# Side-chain variation in a minibinder against a DUF2283 protein

The target is a DUF2283 domain-containing protein from the FCB group.

Target sequence: MKTVSLQITYRKGKPFAAYIYLSRRNGQKSVRTEAISEDFLIDYAQDETPLGIEIVSPGMVSIDEIQAVFDRLRISRPPRIELEPLKAA

Starting minibinder sequence: PDKERLVEILSKVGVKVRLVRQVGGNLIVVVELPPEKRLEAVRLILEQEKGYDVNILFFFVGEKPYPFKNSLADEDD

Modelled complex:
Amino acid sequence: MKTVSLQITYRKGKPFAAYIYLSRRNGQKSVRTEAISEDFLIDYAQDETPLGIEIVSPGMVSIDEIQAVFDRLRISRPPRIELEPLKAA
Amino acid sequence: PDKERLVEILSKVGVKVRLVRQVGGNLIVVVELPPEKRLEAVRLILEQEKGYDVNILFFFVGEKPYPFKNSLADEDD
Repeated sequence: MKTVSLQITYRKGKPFAAYIYLSRRNGQKSVRTEAISEDFLIDYAQDETPLGIEIVSPGMVSIDEIQAVFDRLRISRPPRIELEPLKAA
Repeated sequence: PDKERLVEILSKVGVKVRLVRQVGGNLIVVVELPPEKRLEAVRLILEQEKGYDVNILFFFVGEKPYPFKNSLADEDD
């Protein structure tokens, strides 16, 4: 099971924004972004490979909701423990 | 924020710090550690930096590096 790379921005101790980096081939870059809800945007490569998940307000979503985005994209869920920093303080 | 103190604190709990950098109003912390320790690292840094009006960007490096959305890898010394 691969560990995903995770970026979390905190402002005044509160999660402000987050981004989950998915696998990509060398040289792929984001060319299209889809808003699948108010909380989640998906960045896609030209061949429609999902490259990343933008989490607009990490404090407003549950880990279950984040894992459901992986299901929607038909990719393996990260373990919950990898996502727990999103719910810190 | 005192970068040396942050690295010292993280090292005491076994966190590998790949980068600590202040860019404008942001403190960027790039760390590599087991997933089960990620929450502890966040809590330690946020406790040290409470009361400061800065953004703290944590990057938890996964199995292999990916391009970061804001190009943080280009500043890795």

All structures and binding changes described here are computational predictions rather than measurements.

## 1. F59->L

Binder F59, in strand 3, makes no consistent contact with the target. Consider F59->L: it is predicted to help binding, and this variant becomes the incumbent, the best design so far. The leucine only grazes target S5, while the binder shifts and its K69 loses contact with target Y19. Any benefit may come from the repositioning, since the local contacts do not explain it.

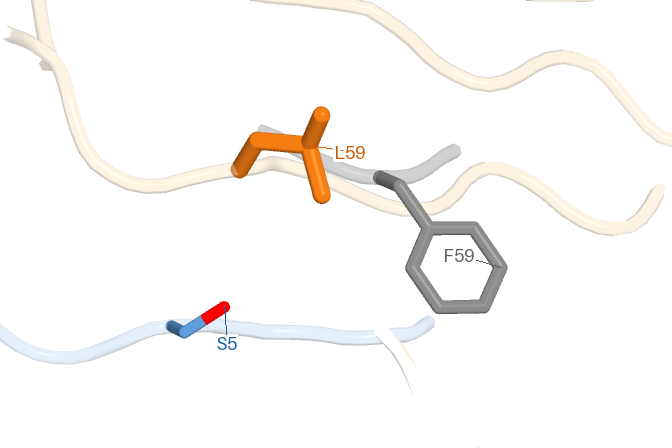
F59->L beside target S5, with the old side chain in gray, the new one in orange and the target in blue. These views use one predicted model apiece and draw its polar contacts as dashes; the text goes by what most predictions agree on, which may be fewer bonds.

## 2. L39->R and I56->Y

Binder L39, in helix 2, brushes target E84 and P85, while I56, in strand 3, pairs its backbone with target I8 and rests against Y10. In the computational screen, L39->R with I56->Y is predicted to weaken binding greatly, and the incumbent stands. The binder sits differently, with R39 just reaching target E84 and Y56 engaging target R11 and F16. The backbone pairing of position 56 with I8 is gone, suggesting that tyrosine is too bulky here, although the two mutations cannot be separated.

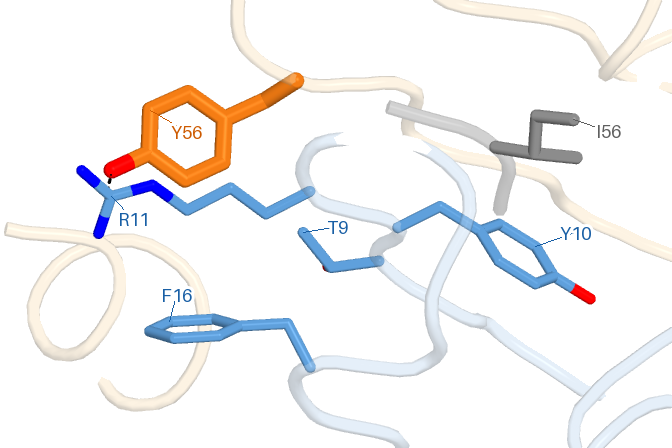
I56->Y with target T9, Y10, R11 and F16.

## 3. E36->G and F58->Y

Binder E36, in helix 2, lies against target I81. F58, in strand 3, forms backbone hydrogen bonds with target S5 and L6 and nestles among L6, I8 and P85. It seems that E36->G and F58->Y, placed in the incumbent, are highly unfavorable to predicted binding, and neither is kept. No reliable bound arrangement emerges. Glycine may destabilize the helix, or the added hydroxyl may be costly in nonpolar surroundings.

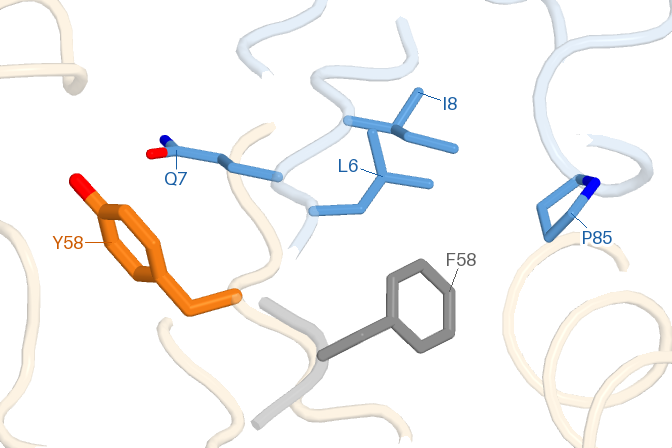
F58->Y overlaid on the incumbent's pose, with target L6, Q7, I8 and P85.

## 4. L39->A and E63->N

Binder L39 lightly touches target E84 and P85, whereas loop residue E63 has no regular partner. Were the binder to take on L39->A and E63->N, the expected result would be weaker binding, so both are dropped. A39 grazes target P85 and A88, and N63 grazes S5. The binder shifts, and its residues 67 to 69 gain contacts with target Q7 and Y21. Lost nonpolar surface at position 39 may outweigh these gains, but either mutation could be responsible.

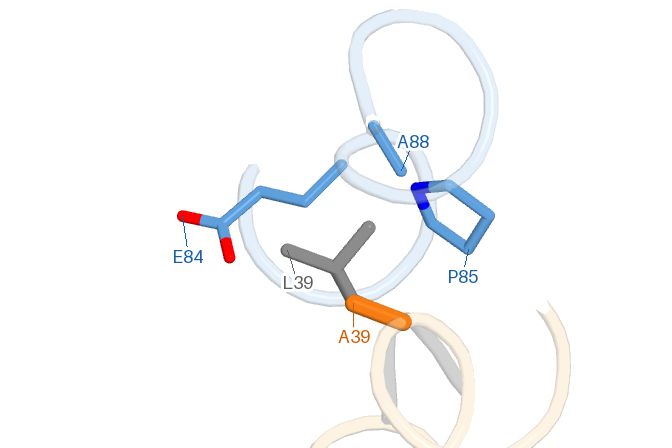
L39->A near target E84, P85 and A88.

## 5. F60->P

Binder F60, in the loop after strand 3, contacts target T3 and S5. The model suggests that F60->P leaves affinity higher than before, and it is carried forward. Proline keeps both contacts and adds target V4. As the binder shifts, its P35 reaches target T3 and its E63 forms a salt bridge with target K2. A compact, rigid residue probably lets the target's N-terminal segment settle closer.

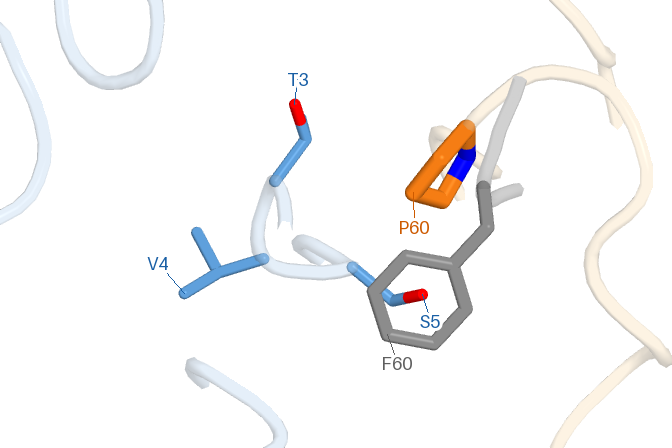
F60->P alongside target T3, V4 and S5.

## 6. Y66->P

Binder loop residue Y66 rests on target S5 and Y21. As for Y66->P, it makes little difference to predicted binding and is not adopted. Proline retains the Y21 contact, and binder L72 gains one with target Q7. The aromatic ring appears dispensable here.

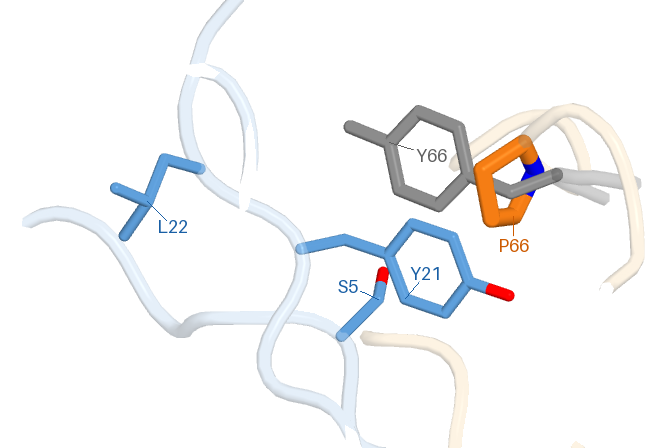
Y66->P with target S5, Y21 and L22.

## 7. F68->L

Binder F68, in the same loop, leans on target Q7. In the screen, F68->L is predicted to leave binding essentially unchanged, so the incumbent remains. Leucine only skims target Q7 and Y21, while binder N55 gains packing and a hydrogen bond with Q7, which may compensate.

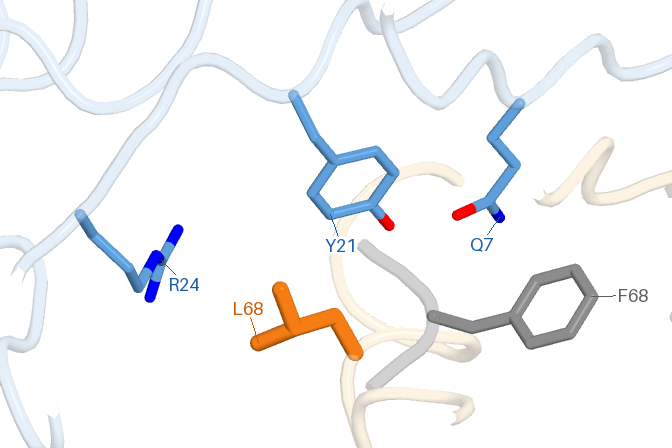
F68->L with target Q7, Y21 and R24.

## 8. L57->V and P60->F

Binder L57, in strand 3, contacts target Q7 and Y21, and P60 lies along target T3, V4 and S5. Placed in the incumbent, L57->V and the reversion P60->F appear strongly unfavorable to modelled binding, and both are discarded. V57 now meets target Q7 and T9. The strand pairing slips by two residues, so that binder F60, F58 and I56 bond to target L6, I8 and Y10, respectively. Binder P35, R38 and D53 lose contacts with target T3, V4 and R11. This altered register plausibly accounts for the loss, though neither mutation is isolated.

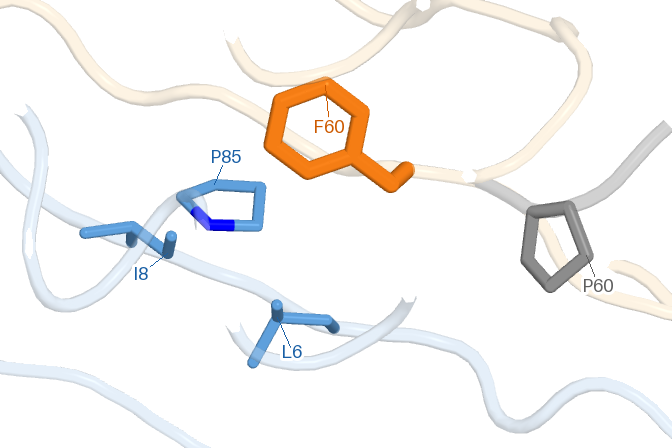
P60->F with target L6, I8 and P85.

## 9. P35->S

Binder P35, in helix 2, touches both target T3 and E82. Were the binder to adopt P35->S, predicted binding would fall, so proline stays. Serine finds no lasting partner, binder L46 loses target G13, and the salt bridge from binder E63 to target K2 disappears. The proline ring probably supplies packing and rigidity that a small polar residue cannot.

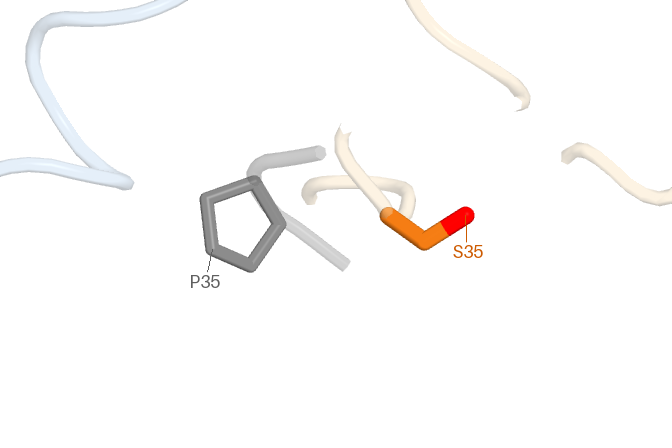
P35->S, with no target residue near enough to be drawn.

## 10. Y66->L

The incumbent still has Y66 against target S5 and Y21. The model suggests that Y66->L leaves affinity about where it was, and it is set aside. Like proline, leucine keeps only the Y21 contact, which implies that quite different nonpolar shapes can serve.

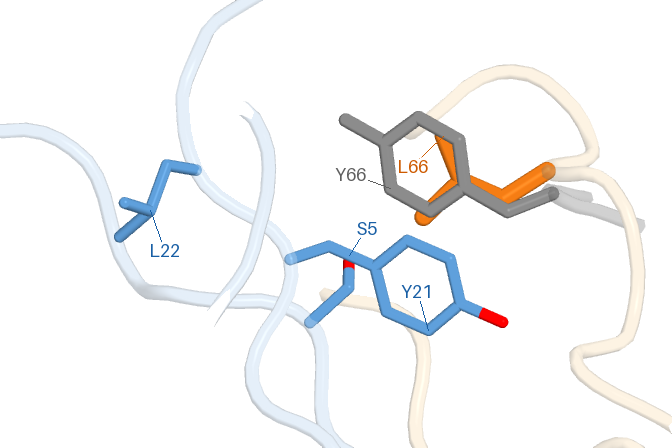
Y66->L with target S5, Y21 and L22.

## 11. V42->A

Binder V42, in helix 2, sits against target Y10. Consider V42->A: it is predicted to help binding, and it enters the incumbent. Alanine makes only light contact with target Y10 and P85. Removing a branched side chain may ease crowding, and alanine generally suits a helix better than valine, but the contacts alone do not explain the gain.

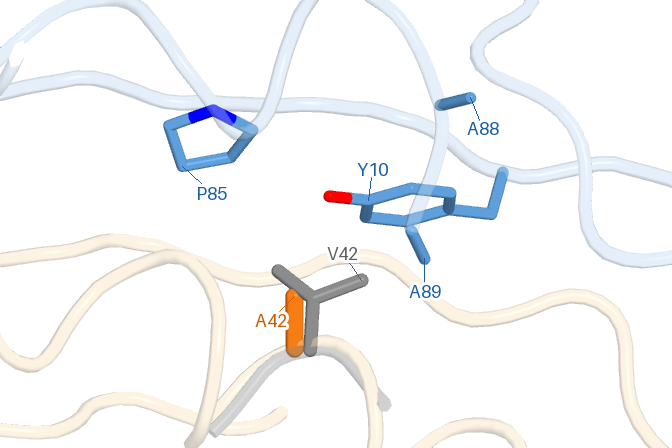
V42->A with target Y10, P85, A88 and A89.

## 12. Y66->P

In the new incumbent, binder Y66 contacts target S5, Y21 and R24. Screened in this background, Y66->P is predicted to leave binding much the same and is not retained. Proline touches only Y21, so the wider reach of tyrosine seems to contribute little.

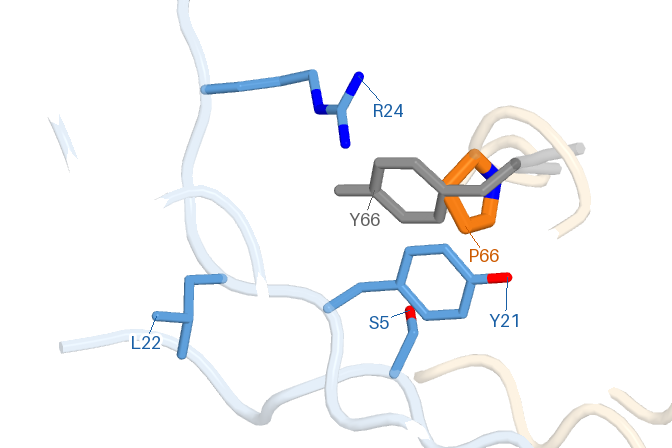
Y66->P with target S5, Y21, L22 and R24.

## 13. K69->Y and L72->H

Binder loop residue K69 bonds through its backbone to target Q7 and Y21, lies against Y19 and forms a salt bridge with D43. Nearby, binder L72 contacts target Q7 and Y19. Together, K69->Y and L72->H seem inconsequential for predicted binding, and neither is kept. Y69 preserves the backbone bonds and Y19 packing, trading the salt bridge for a hydrogen bond to target E54. H72 only brushes target T33, D43 and E54. The backbone bonds may matter most, or the gains and losses may cancel.

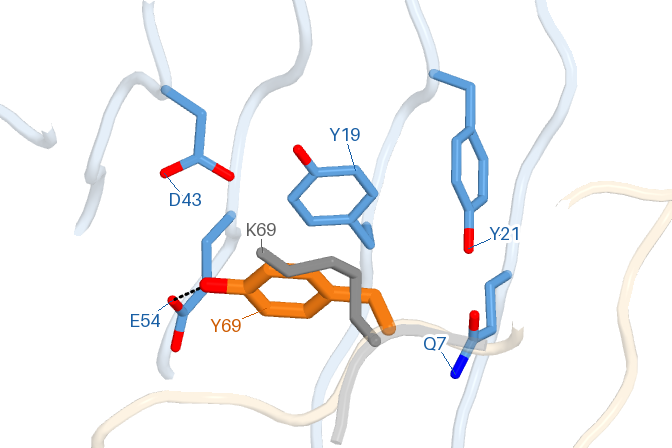
K69->Y among target Q7, Y19, Y21, D43 and E54.

## 14. F68->L

Binder F68 still rests on target Q7. Were the present incumbent to take on F68->L, no appreciable change in binding would be expected, and phenylalanine stays. Leucine makes the same contact, suggesting that an aliphatic side chain covers Q7 adequately.

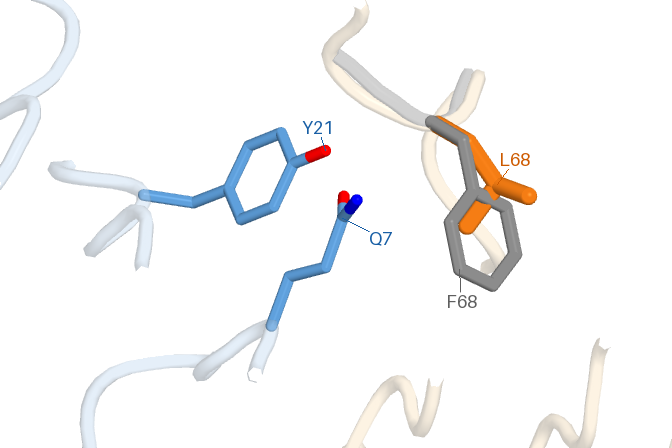
F68->L beside target Q7 and Y21.

## 15. I56->H

Binder I56 pairs its backbone with target I8 and sets its side chain against Y10. The model suggests that I56->H leaves affinity far lower than before, so isoleucine is retained. Histidine keeps both interactions, and binder R38 even gains contact with target E82, so the contacts do not explain the loss. Partly burying a polar ring may be costly, and isoleucine is also the better strand former. The variant containing I56->Y is consistent with this reading.

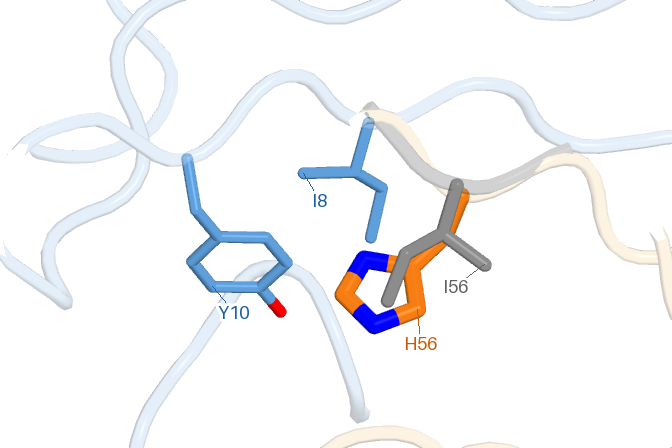
I56->H with target I8 and Y10.

## 16. D77->Q

D77, the binder's C-terminal residue, has no persistent contact with the target. As for D77->Q, it hardly alters predicted binding and is not adopted. Glutamine likewise finds no partner, so the charge at this probably mobile end seems unimportant.

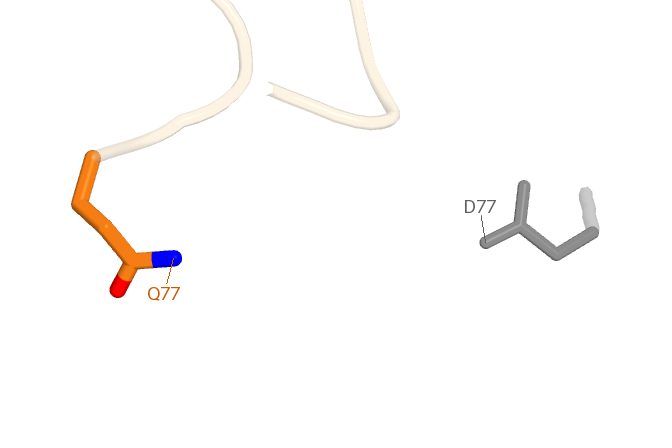
D77->Q, with no target residue close enough to show.

## 17. L59->F and Y66->P

Binder L59 grazes target S5, and Y66 contacts target S5, Y21 and R24. In the screen, L59->F with Y66->P is predicted to strengthen binding, and both pass into the incumbent. F59 still only grazes S5, while P66 rests on S5 and Y21. Binder A73 gains a backbone hydrogen bond to target R11, and P60 loses target V4.

Y66->P alone is neutral in this same background (variant 12), which points to F59 or to the combination. Yet variant 1 favors leucine, so the preference at position 59 probably depends on the surrounding residues.

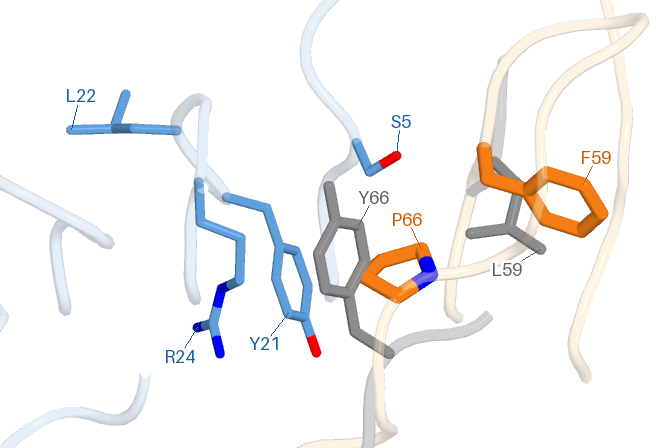
L59->F and Y66->P with target S5, Y21, L22 and R24.

## 18. D77->Q

Binder D77 again lacks a stable partner. Placed in the updated incumbent, D77->Q seems inconsequential for computed binding, and aspartate stays. Glutamine just reaches target R11, while binder A73 loses its hydrogen bond to that residue, an apparently minor exchange at the edge of the interface.

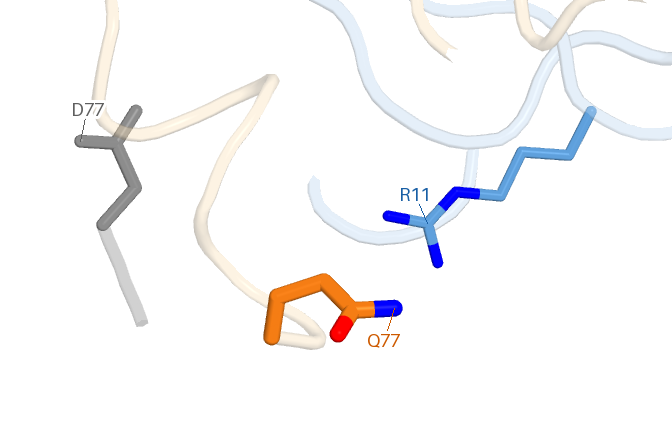
D77->Q near target R11.

## 19. E36->Q and L72->F

Binder E36 lies against target I81, and L72 contacts target Q7, A18, Y19 and E54. Were the binder to take on E36->Q and L72->F, predicted binding would be about the same, so neither is carried forward. Q36 keeps the I81 contact, F72 settles on target A17, A18 and Y19, and binder A73 loses its bond to target R11. Unless opposing effects cancel, position 36 needs no charge and position 72 tolerates a larger nonpolar group.

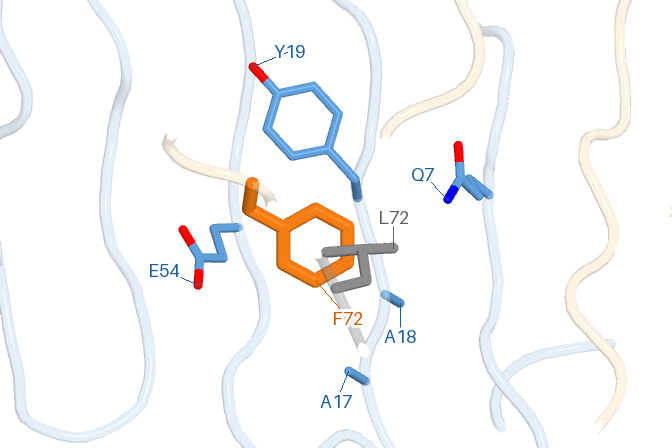
L72->F with target Q7, A17, A18, Y19 and E54.

## What the predictions favor

Variant 17 is the best design overall, with predicted binding far better than that of the starting sequence. It differs from the start by V42->A, F60->P and Y66->P, position 59 having returned to phenylalanine.

Final sequence: PDKERLVEILSKVGVKVRLVRQVGGNLIVVVELPPEKRLEAARLILEQEKGYDVNILFFPVGEKPPPFKNSLADEDD

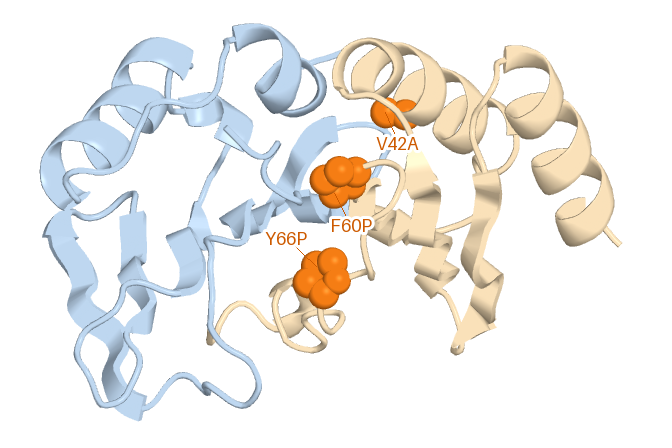
The final complex, with the target in pale blue, the binder in pale orange and the side chains that differ from the start as orange spheres.

The predictions favor a binder that pairs a strand with the target in one particular register, with binder V54, I56 and F58 bonded to the backbones of target Y10, I8 and L6. Position 56 is best served by a branched aliphatic residue against target Y10. The best design also keeps L57 against target Q7 and Y21, F58 among target L6, I8 and P85, and an acidic D53 opposite target R11, although none of these is tested alone.

Beside the strand, the model prefers compact residues: prolines at binder positions 35 and 60 against the target's N-terminal segment, and alanine at 42. The loop after strand 3 offers backbone hydrogen bonds to target Q7 and Y21 and tolerates varied side chains at binder positions 66, 68, 69 and 72.

The predictions argue against histidine at 56, serine at 35 and changes that displace the strand register. Tyrosine at 56 or 58, valine at 57, glycine at 36, asparagine at 63 and replacement of L39 also warrant caution, though each appears only in a double mutant.